Designing a minibinder for a bacterial Imm33-like domain-containing protein

How does a small helical protein grip a surface that is both oily and acidic? That is the problem at this site on a bacterial Imm33-like domain-containing protein, where strands and loops present hydrophobic side chains among carboxylates.

Target sequence: MRSSKEVCLKFDVTPYPIDGGEKLGIAIETIGKLPINGMRLEPENGTCGWFIWCGEEFSEDDDFFKPLHVNHIGNYLPEIEPYLSLPPGFRFLIAGEYEDVWHDPELGSM

Starting binder, 81 residues: QSLYERLKEAYERNPYFRLALEGMSEENFQRLIRFVEENGGESDVLISIIMNRLGRIAKQKGIKLTDEDWDRIFDEVEKLV

Predicted complex (target, then binder):
């Protein structure tokens, strides 16, 4: 598995580390679909800022994303772990070895 | 004709397809093709990635597409795969 340092180096960003005790939002009911999406908002009160969903469905319903401690992500989606040090404002999209990482300036206004 | 060859021809003929692939390395393009072929030719994932990239890049460039444009483009991309 690639390290988060390797991913941040490839995409020329300074790592913004996560702590295993922090929480992220994950759309658990979408797991198993592709592609896998992540977006990182500014961290707040015990969150690392990540929101993760799979497939094409994205919902703003309050129940779409469930909280998950970062140290448990390996039980759900270990393939995203290398991307979790990308800084706030960044997004990723992966499917197998295909990967897309970019800065989304609109995330700063959310 | 292989998926790679079909997509390369689409790149030469379709300006929206060229826009969607902007900034994608040849290596990452090969990874996308390998993924689709290894997963039973899952064209829905390929279409999803292309349309997602098109939306992102059009927005970055200030290109505004109507709902009719999006529907037409989706139909065109779907025919490629």

The binder meets the target mainly through helices 3 and 4. Each step makes one or more swaps in the template, meaning the best binder so far. All structures and outcomes here are predictions from a model, and none has been checked by experiment.

Step 1. Q: If the template acquires R53E, which way does binding move? A: Sharply downward, the model predicts. Arg53, on binder helix 4, forms a salt bridge with target Asp100. Glutamate would set one negative charge against another, which may be why the variant has no reliable modelled placement. The template keeps arginine.

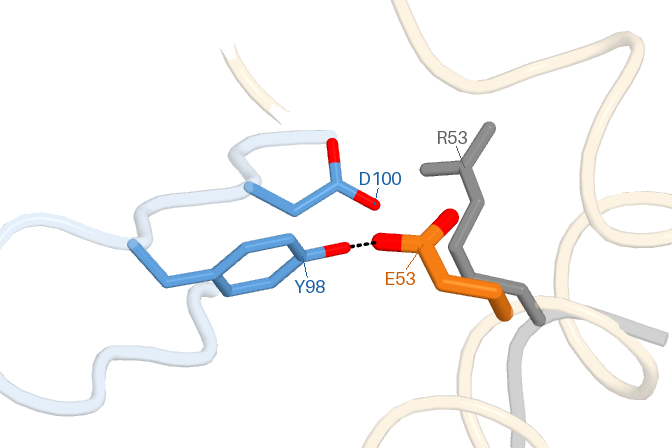
R53E near target Tyr98 and Asp100, with the old side chain gray, the new one orange and target residues blue. Throughout, dashed lines are the polar contacts of just the one model drawn; the description keeps to bonds found in a majority of the models.

Step 2. Q: What is the verdict on N28A with K59R? A: Unfavourable; predicted binding goes down. On helix 3, Asn28 rests against target Tyr98 and hydrogen-bonds to the backbone of target Glu99, whereas alanine only grazes the tyrosine. On helix 4, arginine gives up Lys59's salt bridge with target Glu106. New polar contacts from binder Glu27 and Arg31 apparently fail to compensate. Either swap could be responsible, and both are dropped.

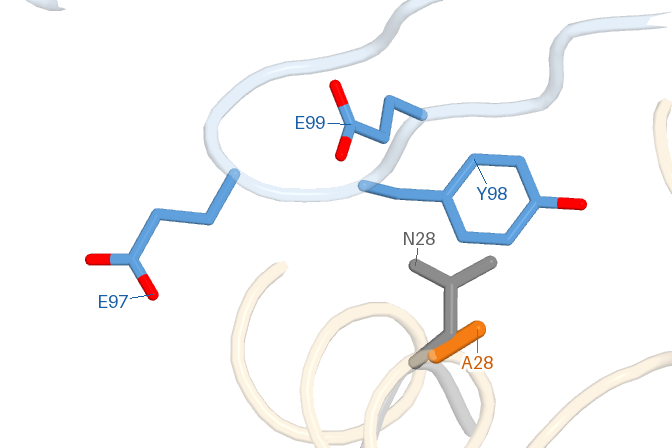
N28A beside target Glu97, Tyr98 and Glu99.

Step 3. Q: With R53K, does the binder become less sticky? A: Yes, less sticky in the model. Lysine still pairs with target Asp100, and binder Arg31 gains contact with target Tyr98, so the contacts do not explain the decline. Perhaps arginine's broad, flat guanidinium group suits this spot better. Arg53 stays.

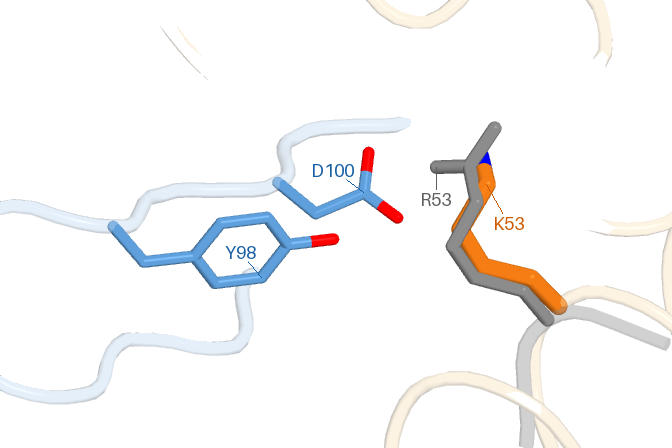
R53K beside target Tyr98 and Asp100.

Step 4. Q: Does R31K hurt binding? A: No, computed binding is essentially unchanged. On helix 3, Arg31 lies against target Glu97, forms a salt bridge with target Glu99 and sits near the like charge of target Lys10. Lysine loses only the bridge, which suggests that this pairing matters little. With nothing gained, the template stands.

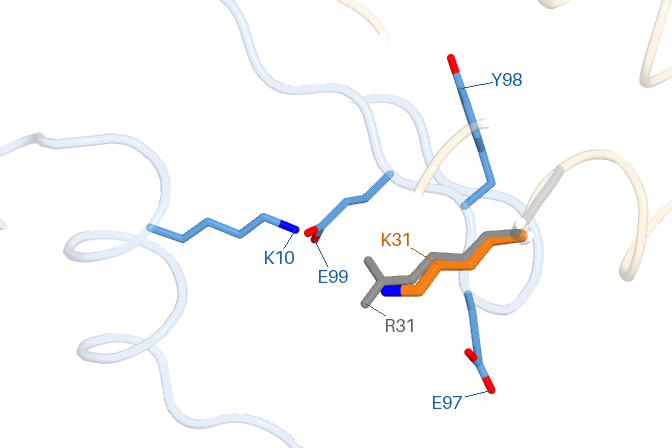
R31K among target Lys10, Glu97, Tyr98 and Glu99.

Step 5. Q: Suppose the template takes N28V and S48K; where does binding go? A: Far down, by prediction. Val28 still touches target Tyr98, but its side chain cannot hydrogen-bond to the target backbone. On helix 4, Lys48 keeps serine's contact with target Glu56 and reaches target Pro35, without forming a salt bridge. The lost hydrogen bond echoes step 2, though neither step isolates it. Both swaps are discarded.

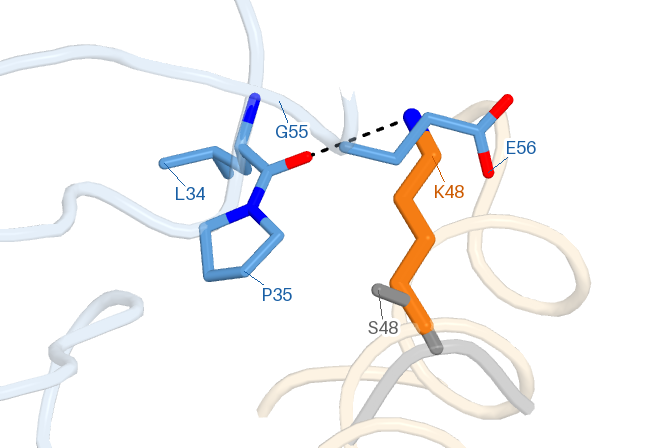
S48K beside target Leu34, Pro35, Gly55 and Glu56.

Step 6. Q: How should L32Y with K59N be judged? A: Very unfavourably; expected binding drops steeply. In the template, Leu32 on helix 3 nestles against target Tyr98, and Lys59 pairs with target Glu106. A tyrosine might crowd the first contact, and asparagine lacks the charge for the second, but the modelled complex is too uncertain to tell. Neither is kept.

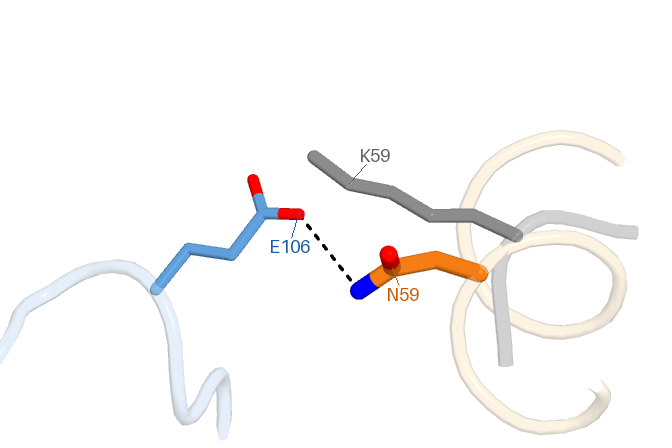
K59N beside target Glu106.

Step 7. Q: Is the R56I variant less sticky toward the target? A: Yes, much less, as computed. Arg56, on helix 4, forms a salt bridge with target Asp100 and leans on target Trp102. Isoleucine retains only the tryptophan contact, and binder Ser48 loses touch with target Glu56. In this template, at least, arginine may help seat the helix. It remains in place.

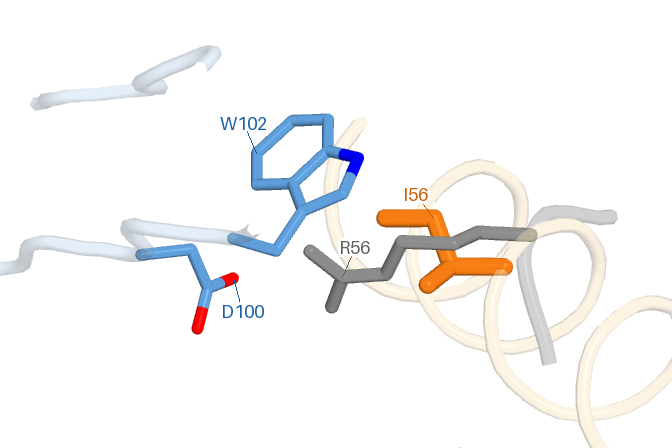
R56I beside target Asp100 and Trp102.

Step 8. Q: Does R31T harm binding? A: Yes, it is predicted to. Threonine touches target Glu97 and Tyr98 but lacks arginine's bridge to target Glu99. Lysine loses that bridge harmlessly, so the cause probably lies elsewhere, perhaps in threonine's branched shape, which suits helices poorly. The template is unchanged.

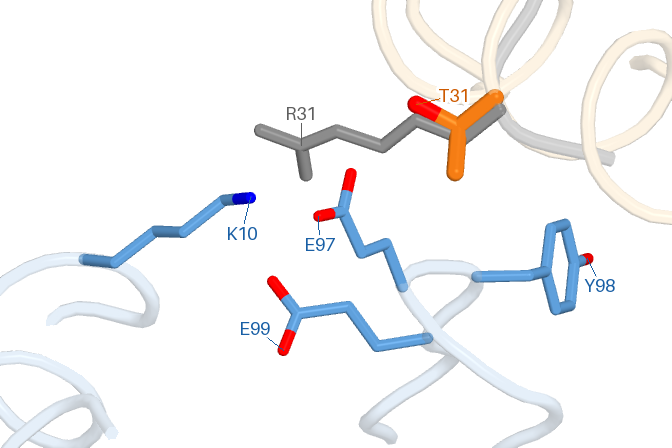
R31T among target Lys10, Glu97, Tyr98 and Glu99.

Step 9. Q: Which direction would binding take with R31E? A: Steeply downward, the model says. Glutamate stays against target Glu97 and loses the bridge to target Glu99. Although the like-charge pairing with target Lys10 disappears, a carboxylate near these target acids plausibly costs more than that relief is worth. The swap is set aside.

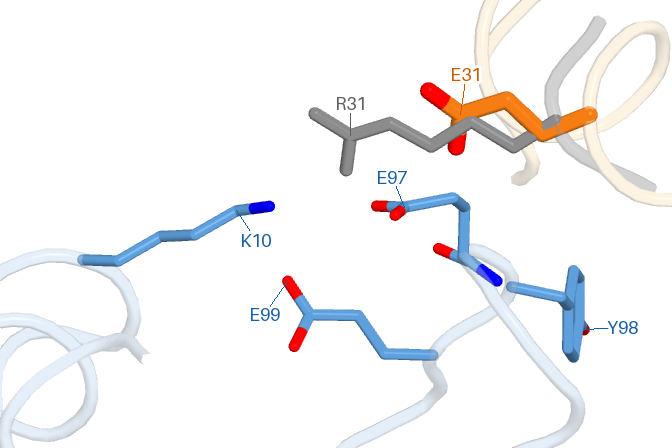
R31E among target Lys10, Glu97, Tyr98 and Glu99.

Step 10. Q: What verdict do R53K and K59E earn together? A: Unfavourable; modelled binding falls. Lys53 preserves the bridge to target Asp100, while Glu59 turns an attraction to target Glu106 into a meeting of like charges. R53K already does harm alone, so the cost of K59E is unclear. Neither carries forward.

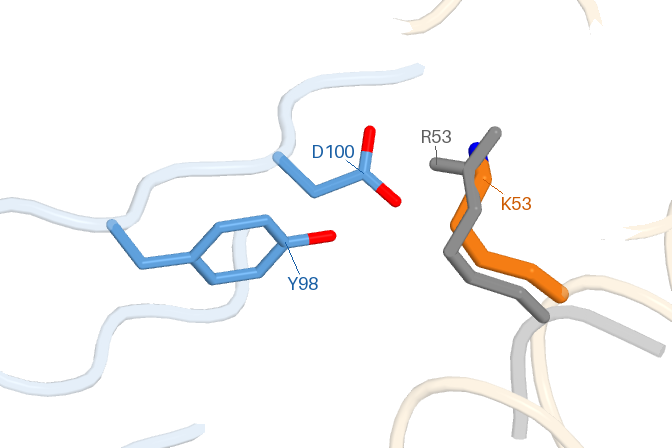
R53K with target Tyr98 and Asp100.

Step 11. Q: Does K59W leave the binder less sticky? A: No, it is predicted to be about equally sticky. Tryptophan lies against target Glu106 as lysine does, but cannot form the salt bridge. That bridge seems dispensable, or else the large ring makes up for it. The template retains Lys59.

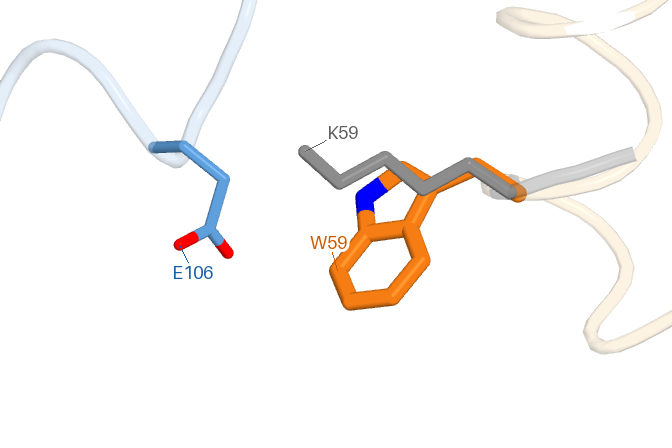
K59W beside target Glu106.

Step 12. Q: Do I49V and R53E together hurt binding? A: Yes, severely, in the prediction. Ile49, on helix 4, sits against target Leu93 and Tyr98, and valine would offer them less surface. No dependable bound arrangement emerges. Reversing the charge that faces target Asp100 has that effect by itself in step 1, so valine cannot be judged. Both are dropped.

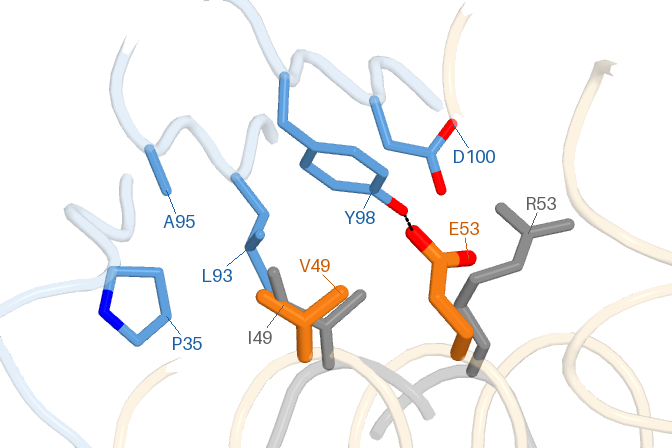
I49V and R53E with target Pro35, Leu93, Ala95, Tyr98 and Asp100.

Step 13. Q: If R56K and K59I enter the template, how does binding shift? A: A long way down, as modelled. Lys56 keeps arginine's contacts with target Asp100 and Trp102, while Ile59 leaves target Glu106 for neighbouring Pro105. Elsewhere, binder Ile49 loses target Leu93, and binder Ser48 gains target Pro35. Helix 4 may be settling differently, though neither swap can be singled out. The template stands.

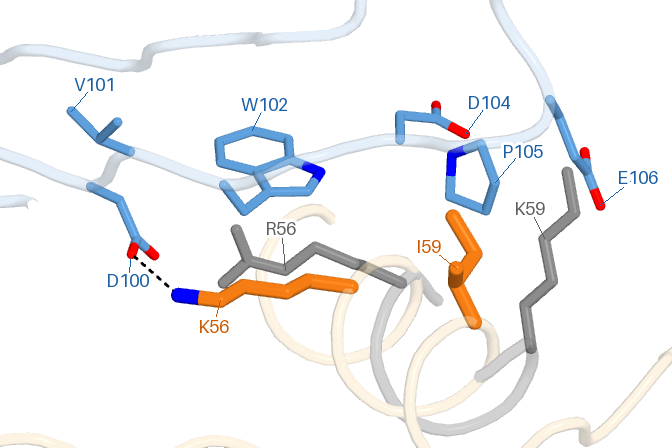
R56K and K59I near target Asp100, Trp102, Pro105 and Glu106.

Step 14. Q: What is the verdict on S48F? A: Favourable; predicted binding goes up. Serine touches only target Glu56, whereas phenylalanine also covers target Pro35. Aromatic rings often fit well against proline, a likely source of the gain. Lysine reaches the same residues in step 5, but with a flexible, charged chain and a second swap alongside. Binder Lys59 loses its close packing with target Glu106. S48F joins the template.

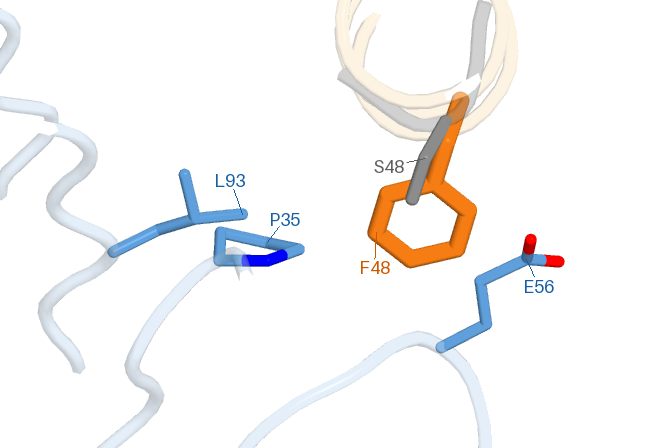
S48F beside target Pro35, Glu56 and Leu93.

Step 15. Q: With L32D, does the binder lose stickiness? A: Yes, a great deal, by computation. Leu32 gives target Tyr98 a hydrophobic partner, and with aspartate there the model cannot place the binder convincingly. Burying a carboxylate against the ring would probably strip away its water with little in return. Leu32 stays.

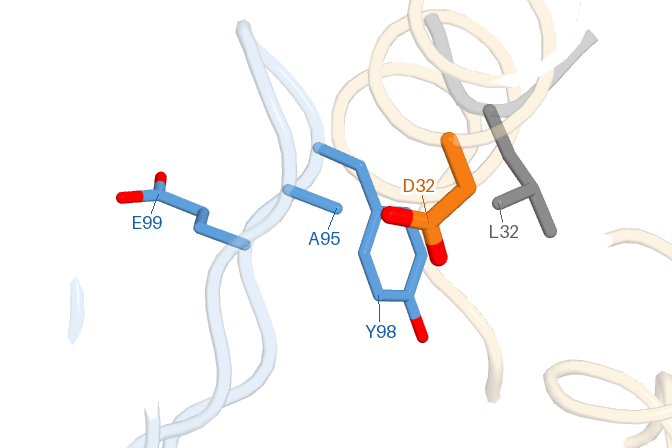
L32D, overlaid on the template's pose, with target Ala95, Tyr98 and Glu99.

Step 16. Q: Does R31N with D44H hurt binding? A: No, the pair is predicted to help. In the current template, Arg31 touches target Glu97 and sits near target Lys10, with no bridge to target Glu99. Asparagine removes the like charge, hydrogen-bonds to the backbone of target Glu97 and rests against both that residue and target Tyr98. On helix 4, Asp44 has no lasting contact, while histidine just brushes target Glu56 and removes a negative charge near it. Either swap could contribute, and both join the template.

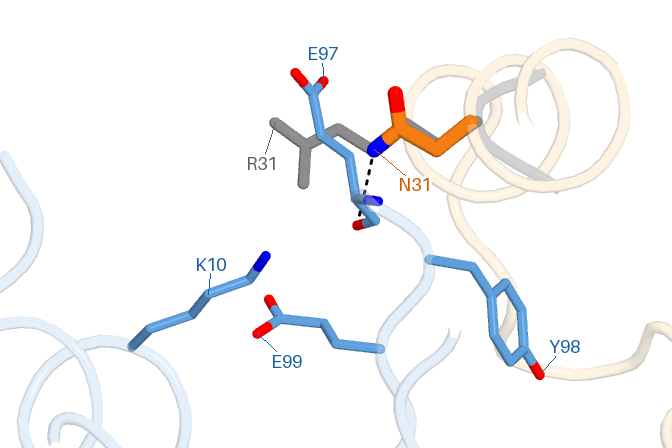
R31N among target Lys10, Glu97, Tyr98 and Glu99.

Step 17. Q: If the template acquires R34Q and R56V, where does binding move? A: Probably nowhere; the prediction stays about flat. On helix 3, Gln34 gives up arginine's bridge to target Glu97. Val56 still touches target Trp102 but loses the bridge to target Asp100. Meanwhile, binder Arg53 and Lys59 gain packing against target Asp100 and Glu106, respectively. The contrast with step 7 may reflect a better-anchored template, though the contacts do not settle it. Neither swap is adopted.

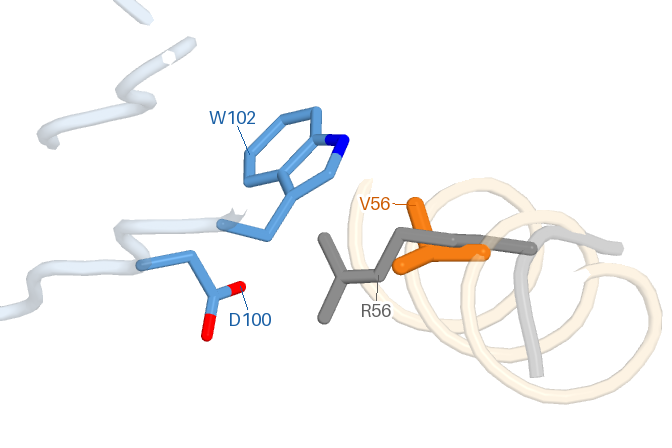
R56V beside target Asp100 and Trp102.

The best design overall carries R31N, D44H and S48F. It is predicted to bind far better than the starting binder, and its interface is modelled with confidence.

Final sequence: QSLYERLKEAYERNPYFRLALEGMSEENFQNLIRFVEENGGESHVLIFIIMNRLGRIAKQKGIKLTDEDWDRIFDEVEKLV

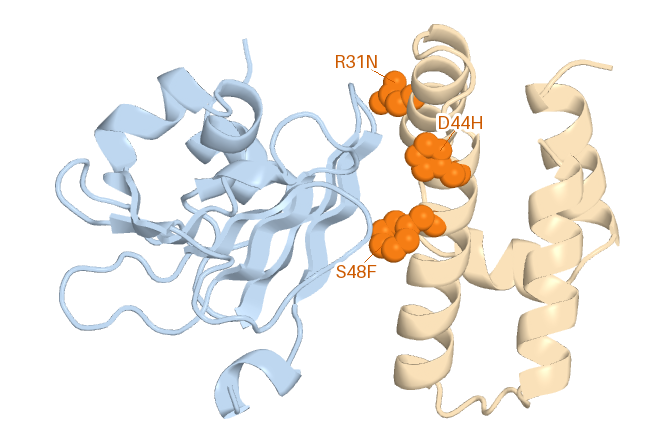
The final complex, with the target pale blue, the binder pale orange and side chains that differ from the start as orange spheres.

What does this target want from a binder? The predictions favour a hydrophobic centre. Binder Met24, Leu32 and Ile49 gather around target Tyr98, and Ile49 also reaches target Leu93. Binder Phe35 and Val45 cover target Leu34, though these roles rest on modelled contacts alone. An aromatic ring at binder position 48 extends the patch over target Pro35, and it is the only swap predicted to help on its own.

Around that centre, the predictions favour arginine at binder position 53, facing target Asp100, where even lysine falls short. Arginine is also the safest choice at 56, although the improved template tolerates valine there alongside R34Q. Asparagines at binder positions 28 and 31 offer hydrogen bonds to the target backbone on either side of its Tyr98, with the caution that the evidence comes from paired swaps. The salt bridges from binder positions 34 and 59 appear more negotiable.

Above all, the predictions argue against acidic side chains at binder positions 31, 32 and 53, where they would face the target's own carboxylates or its central tyrosine.